# Reviewing a nanobody against a Sphingomonas DUF3617 protein

The target is a DUF3617 domain-containing protein from an unclassified Sphingomonas, and the sequence used may cover just one domain.

Target sequence: MAMGMRAFAAWFVPAAMLAAGAAQAGPIQPGLWEITSRVETISIPNAPPAVAQAMRGRPTSIRSCVTPDQAQQGPREMMKGDKSCTVTRYRMVGGAFDSEITCKRPTGTMTASSSGRYTPTSFTARSQTKATGQMAMAMTATLSGKRVGPCK

The site is a largely hydrophobic, methionine-rich surface of strands, bordered by helices and loops. The starting nanobody meets the strands through CDR3, while CDR1, CDR2 and several framework residues contact the surroundings.

Starting nanobody: QVQLVESGGGLVQAGGSLRLSCAASRRGATILAMAWFRQAPGKEREFVAKIIIAESYTTYGDSVKGRFTISRDNAEYLVYLQMDSLKPEDTAVYYCAALALMILPMGPEFSEYWGQGTQVTVSS

Here is the predicted structure of the unmutated complex.
Amino acid sequence: MAMGMRAFAAWFVPAAMLAAGAAQAGPIQPGLWEITSRVETISIPNAPPAVAQAMRGRPTSIRSCVTPDQAQQGPREMMKGDKSCTVTRYRMVGGAFDSEITCKRPTGTMTASSSGRYTPTSFTARSQTKATGQMAMAMTATLSGKRVGPCK
Amino acid sequence: QVQLVESGGGLVQAGGSLRLSCAASRRGATILAMAWFRQAPGKEREFVAKIIIAESYTTYGDSVKGRFTISRDNAEYLVYLQMDSLKPEDTAVYYCAALALMILPMGPEFSEYWGQGTQVTVSS
């Protein structure tokens, strides 16, 4: 192969072509994530204080598989199976993110917003949720997440 | 995801009783509340009863208060609607619903899940 650079220039712009693919390094890395949340405040109309107290401060952890498409496209891809919800705001750049989702249901309207910071393998966030109607409630929560391995 | 399976619907005479069941399965979700709604032909969906899983706190729609009782199994997401003193006006498709907290990488999200419904028919 002569250094005439003929195959060199044409065939090896591969980063741009590979960057269009699925496993593209997005804001967060796909894989198995462990996500912990804690309800900080919750208000349920007309419920006794004991109900809200039982829901507050209880940490909950789950593991969730984040696919390459979800890592790249975020809540829009995660919500694509639910036509009653719309992502009304989403930004994830420079280690900071925020999002807002609004859902219209027979029981009323639910709005959830989140903001926080991330790395490819971790995040922290605060969220607010307000639902109207017969399932009415308002909640704030803190979250953290870390990637713990590949999806199985 | 939360999947809801209803059972117990059927035909009953006025003054009779019927018990509906709703079983919820979950993956990566915490169910906060479960509820029953009903829809008669040509009418909007009407709230019947709700139970908030924490403390088993219950509320009822005005049209069924005193006649219907919602309850749950302590160890499972299994909810019952005991319907007593049934009236022809109670004829409807009864839907089980769940409000769940989903934890996603971008934050927690409430989602509502619905069963397919079960028919209750009260004859005069």

All structures and binding changes here come from a model's predictions for each variant, and none is measured.

## Trial 1: L99F/G107I

Both swaps lie in CDR3, where L99 rests on target M137 and G107 only grazes target S114 and L143. Computed binding goes up, and the pair becomes the running best.

The pose shifts: F99 meets target T107 and M135, I107 reaches target M78, and binder A35 leaves target M135. Added hydrophobic bulk plausibly suits these methionines, though neither swap can be credited alone.

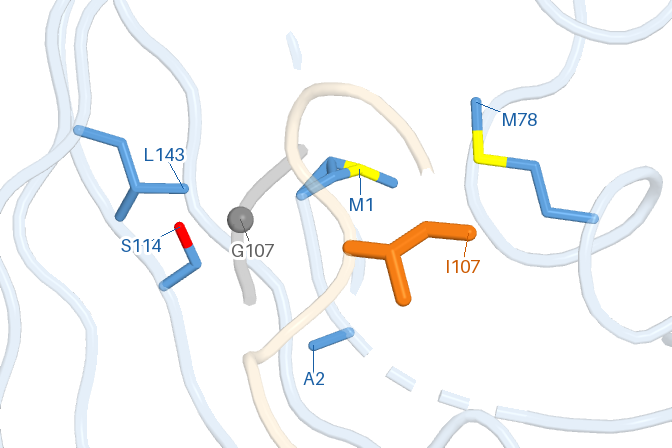
G107I near target M78, S114 and L143, with the old side chain gray, the new one orange and target residues blue. The close-ups each come from a single predicted structure, whose polar contacts are dashed; the text counts only contacts that most of the models share.

## Trial 2: I107L

Binder I107, which lies against target M78, becomes its isomer leucine. Predicted binding is about level, so isoleucine stays.

L107 touches target P75, M78 and M79, and binder P108 picks up target I101. The wider contact brings no clear benefit, suggesting that either aliphatic shape serves in this pose.

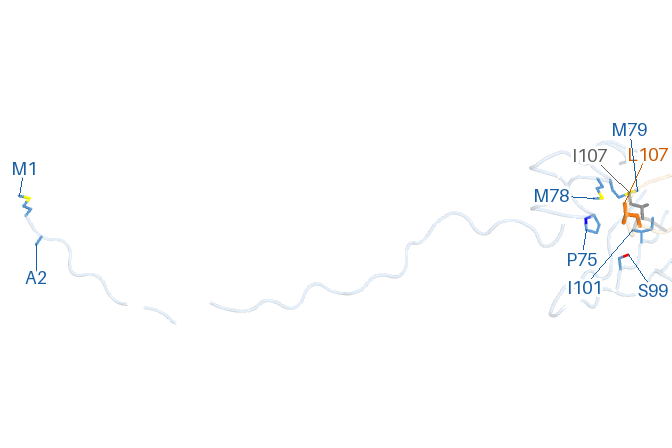
I107L among target P75, M78, M79 and I101.

## Trial 3: G28A

In CDR1, G28 brushes target I62, and the swap gives it a methyl group. The variant performs much like the running best in silico and is not kept.

A28 finds no lasting contact with the target, so the position is probably too peripheral for this small change to matter.

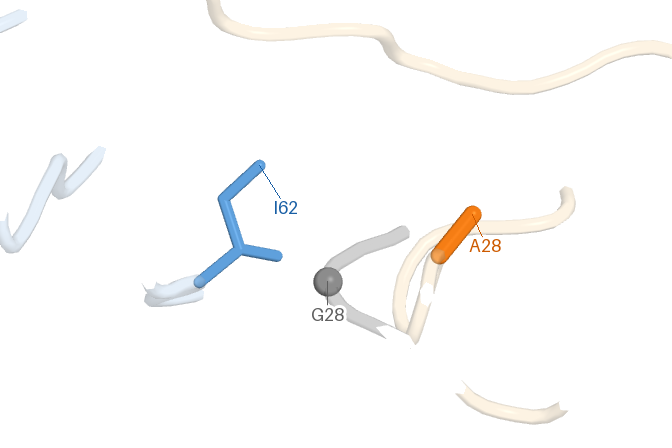
G28A shown with target I62.

## Trial 4: L101F

CDR3 residue L101, seated on target M139, becomes aromatic. Computed binding hardly moves, and leucine is retained.

F101 also sits on target M139, while binder I107 adds a contact with target I101. The flexible methionine seems to accommodate a ring about as well as a leucine.

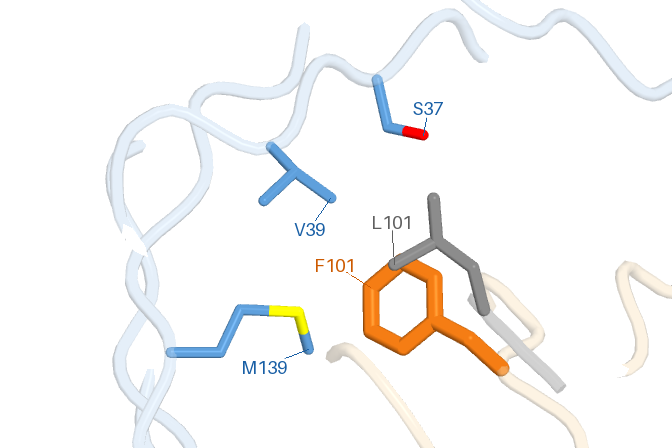
L101F beside target S37, V39 and M139.

## Trial 5: L32M/I107W

These swaps replace L32 in CDR1, which touches target M55, and I107 in CDR3, which touches target M78. By the model, the variant is about as likely to bind as the running best, which stands.

M32 keeps target M55, and W107 spreads across target G74, P75, M78 and Y90. There appears to be room for a large ring, but the pair shows no advantage from filling it.

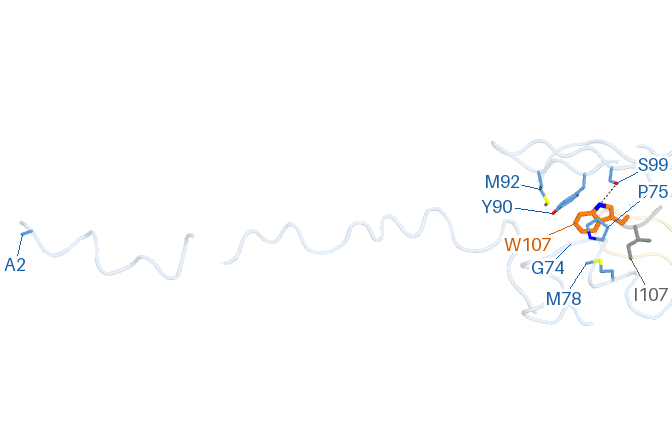
I107W with target G74, P75, M78 and Y90.

## Trial 6: I107K/S111Y

In CDR3, lysine replaces I107 against target M78, and tyrosine replaces S111, which only skims target R105. The result is a large predicted loss, and both are dropped.

The model cannot place this variant with confidence, so there are no new contacts to interpret. A charge in hydrophobic surroundings could be responsible, as could crowding by the tyrosine.

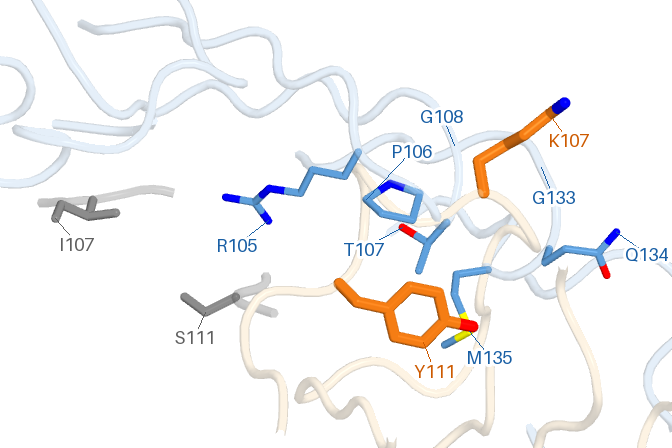
I107K/S111Y laid onto the earlier design's pose, with target R105, P106, T107, Q134 and M135.

## Trial 7: P108A

CDR3 residue P108, which lies against target strand residues A112 and S113, becomes alanine. This variant is a far better predicted binder and takes over as the running best.

The A108 backbone hydrogen-bonds to target S127 and T129. Binder I107 settles onto target A112 and S113, and framework F37 gains contact with target Q134. Proline lacks an amide hydrogen and restricts the backbone, so removing it probably lets the loop fit the strands and reach their hydroxyl groups.

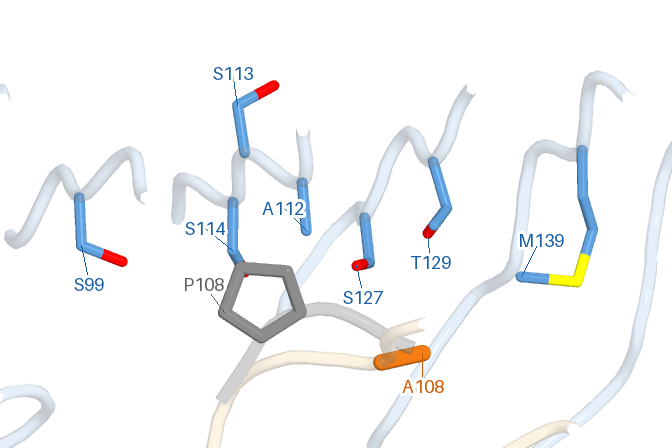
P108A beside target A112, S113, S127 and T129.

## Trial 8: K50R/F110A

K50 in CDR2 hydrogen-bonds to the backbone of target Q134 and leans on M135. F110 in CDR3 nests among target M110, T129, K130, A131, M137 and M139. With arginine and alanine in their places, computed binding falls sharply, and the running best is unchanged.

R50 keeps the hydrogen bond but loses target M135, and A110 touches only target T129. Binder I107 also leaves target A112 and S113. Emptying the phenylalanine's pocket is a likely cause, though arginine may contribute.

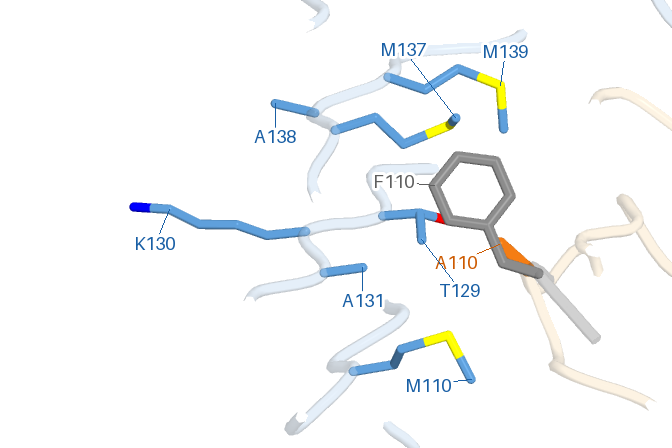
F110A among target M110, T129, A131, M137 and M139.

## Trial 9: L32I

CDR1 residue L32, in contact with target M55 and M137, becomes isoleucine. There is no clear predicted gain or loss, so leucine remains.

I32 touches the same methionines, which apparently care little where the side chain branches.

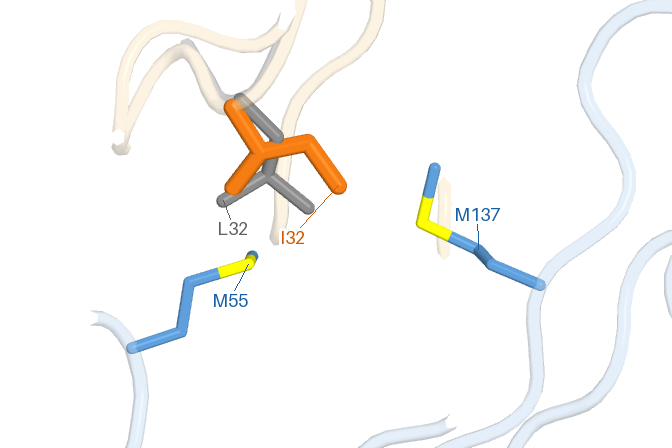
L32I with target M55 and M137.

## Trial 10: A33P/I107L

Proline replaces CDR1 residue A33, which scarcely reaches target M135. Leucine replaces binder I107, now lying along target A112, S113 and S114. The pair underperforms by a wide margin in silico and is set aside.

P33 meets target M55, and L107 moves to target I101. In CDR2, A54 and E55 lose helix contacts, and Y57 loses its hydrogen bond to target N46. Proline may be disturbing the neighbouring loop, but leucine cannot be cleared, since its neutral result came before P108A rearranged the local contacts.

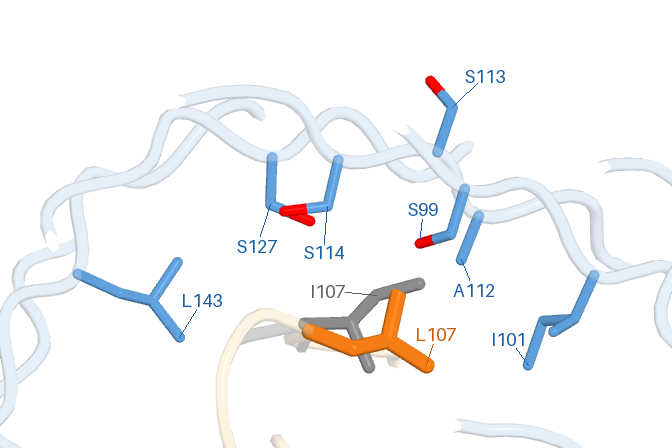
I107L near target I101, A112, S113 and S114.

## Trial 11: L101V

Binder L101, on target M139, is shortened to valine. The variant is less likely to bind, by the model, and is not carried forward.

V101 still touches target M139, and binder F110 adds target A138, so the contacts do not explain the drop. Since phenylalanine is tolerated in an earlier design, valine's short reach or its branching next to the backbone may be at fault.

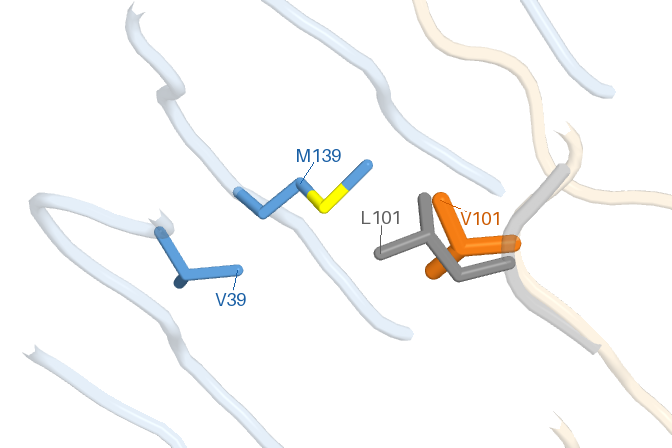
L101V beside target V39 and M139.

## Trial 12: K50Q/A54P

Both swaps are in CDR2, where K50 engages target Q134 and M135, and binder A54 touches target M55. Computed binding goes down, and neither is kept.

Q50 hydrogen-bonds to target Q134 without touching M135, while P54 shifts to target A54. Binder Y57 loses its bond to target N46, and F99 leaves target T107. Either lost lysine packing or a loop constrained by proline could account for this.

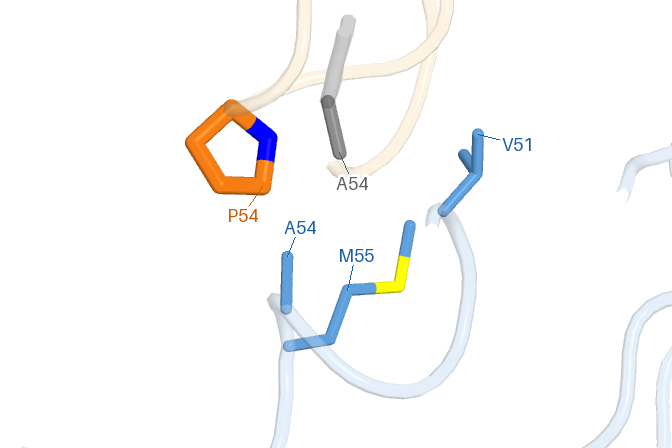
Binder A54P facing target V51, A54 and M55.

## Trial 13: Y57R

Arginine replaces CDR2 residue Y57, which hydrogen-bonds to the backbone of target N46 and lies against A47, P48 and V51. This makes a much poorer predicted binder, so tyrosine stays.

R57 retains target A47 and P48 but loses the hydrogen bond and V51, and binder I52 also loses target V51. Tyrosine probably fits because its rigid ring covers a nonpolar patch while positioning a hydroxyl at the backbone, which a flexible, charged chain does poorly.

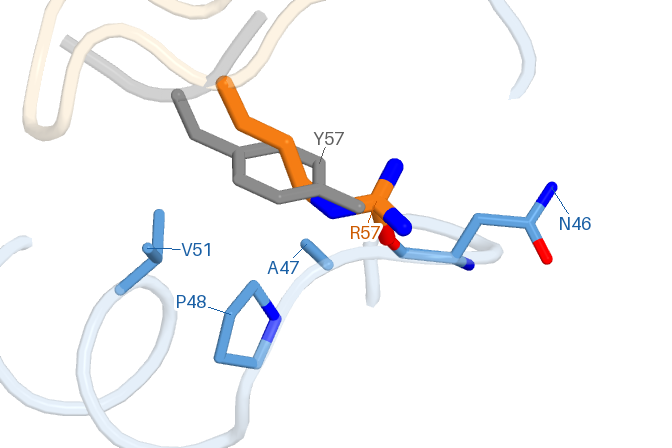
Y57R with target N46, A47, P48 and V51.

## Trial 14: P105L/M106F

In CDR3, P105 contacts target I35, V66 and M78. M106 sits among target I28, M92, F97, Y118 and F123, with a backbone hydrogen bond to S114. Swapping in leucine and phenylalanine leaves computed binding about the same, and the running best holds.

L105 touches target I28, M78 and F123. F106 keeps the backbone bond and all its predecessor's neighbours except target Y118. This pocket seems to accept different hydrophobic shapes.

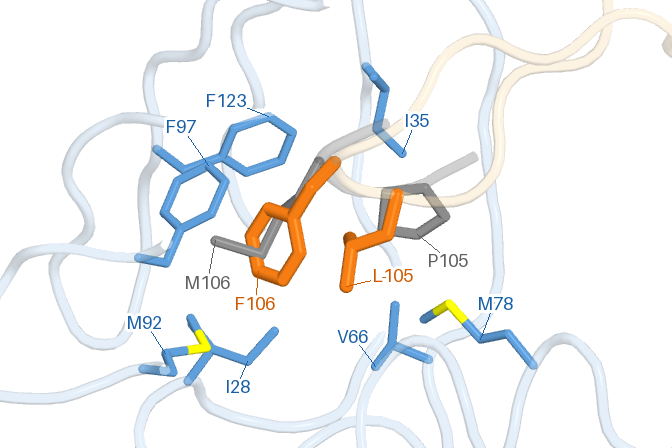
P105L/M106F among target I28, I35, M78, M92, F97 and F123.

## Trial 15: I52P/I107R

Proline replaces I52 in CDR2, which touches target I44 and V51, and arginine replaces binder I107 along target A112, S113 and S114. A predicted loss follows, and the pair is discarded.

P52 only grazes target M55, R107 turns to target I101, and binder E109 loses its salt bridge with target R105. Both the missing CDR2 packing and the new charge are plausible causes.

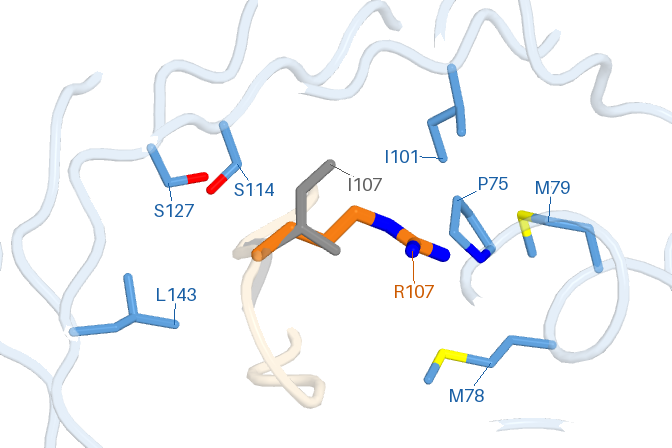
I107R near target M78, I101, S114 and L143.

## Trial 16: A54V/F110Y

Binder A54, on target M55, grows to valine, while binder F110 gains a hydroxyl in the pocket lined by target M110, M137 and M139. The variant underperforms in silico and is not adopted.

V54 touches target A54 and M55. Y110 makes a backbone hydrogen bond to target R105 but keeps only A131 and M137 from the pocket. The hydroxyl may be unwelcome among methionines, although valine's share is unknown.

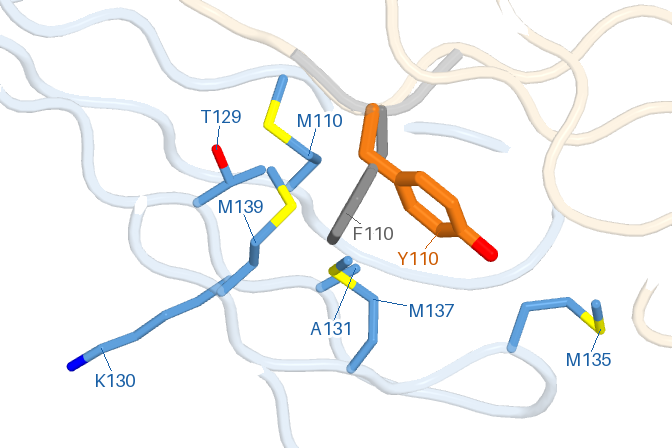
F110Y with target M110, T129, A131, M137 and M139.

## Trial 17: L104G/M106F

Glycine replaces CDR3 residue L104, which has only glancing contact with target I35, M79 and L143. Phenylalanine replaces binder M106 in the pocket around target F97. Predicted binding is essentially unchanged, and the running best stays.

G104 remains marginal, while F106 again meets target I28, M92, F97 and F123 and keeps the backbone bond to S114. The leucine side chain appears dispensable, unless the swaps offset each other.

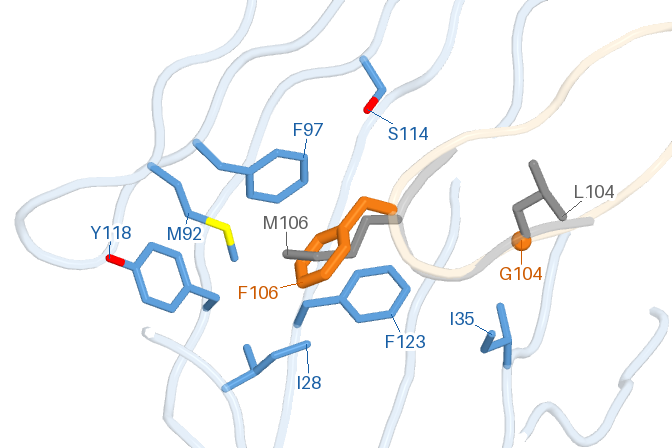
L104G/M106F near target I28, I35, M92, F97, S114 and F123.

## Trial 18: F110P

Binder F110, spanning the pocket around target M110, A131, M137 and M139, becomes proline. The model finds the variant far less likely to bind, and phenylalanine is retained.

P110 makes a backbone hydrogen bond to target R105 but rests only on target M110 and T129. Binder A108 loses its bonds to target S127 and T129. Proline probably both underfills the pocket and distorts the adjoining backbone.

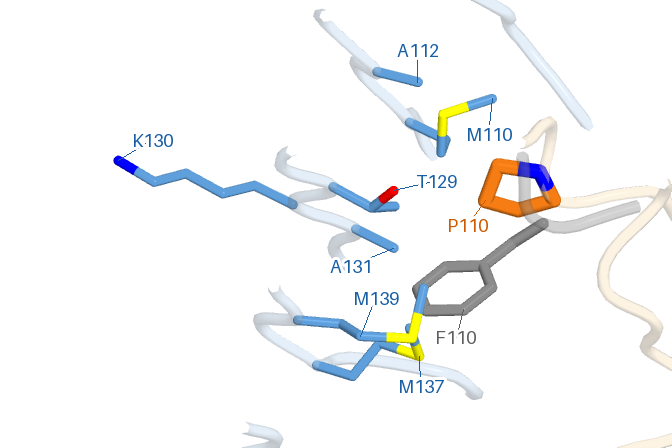
F110P among target M110, T129, A131, M137 and M139.

## The final design: L99F/G107I/P108A

The best design overall carries the swaps from trials 1 and 7. It is a far better predicted binder than the starting nanobody, and its interface is modelled with confidence.

Final nanobody: QVQLVESGGGLVQAGGSLRLSCAASRRGATILAMAWFRQAPGKEREFVAKIIIAESYTTYGDSVKGRFTISRDNAEYLVYLQMDSLKPEDTAVYYCAAFALMILPMIAEFSEYWGQGTQVTVSS

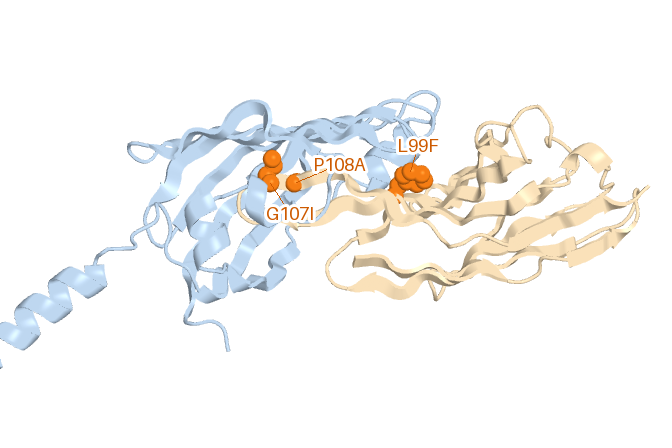
The final complex, with the target pale blue, the binder pale orange and the L99F/G107I/P108A side chains as orange spheres.

## What this target wants from a binder

The predictions favor a hydrophobic CDR3 whose backbone can hydrogen-bond to target S114, S127 and T129. Alanine in place of proline at binder 108 is the clearest single predicted gain. F99 and I107 are supported as a pair.

Two aromatic binder residues appear to anchor the interface: F110 in the methionine-lined pocket, and Y57 against target N46, A47, P48 and V51. Binder K50 and I52 are worth keeping, though they are changed only in pairs. The model tolerates the hydrophobic alternatives tried at binder 32, 105 and 106, and accepts leucine or phenylalanine at 101, but extra contacts alone do not reliably raise computed binding.

The predictions argue against shrinking binder F110, putting arginine at 57 or shortening 101 to valine. Paired swaps also suggest, less firmly, avoiding a hydroxyl on the ring at 110, a positive charge at 107, and proline at 33, 52 or 54.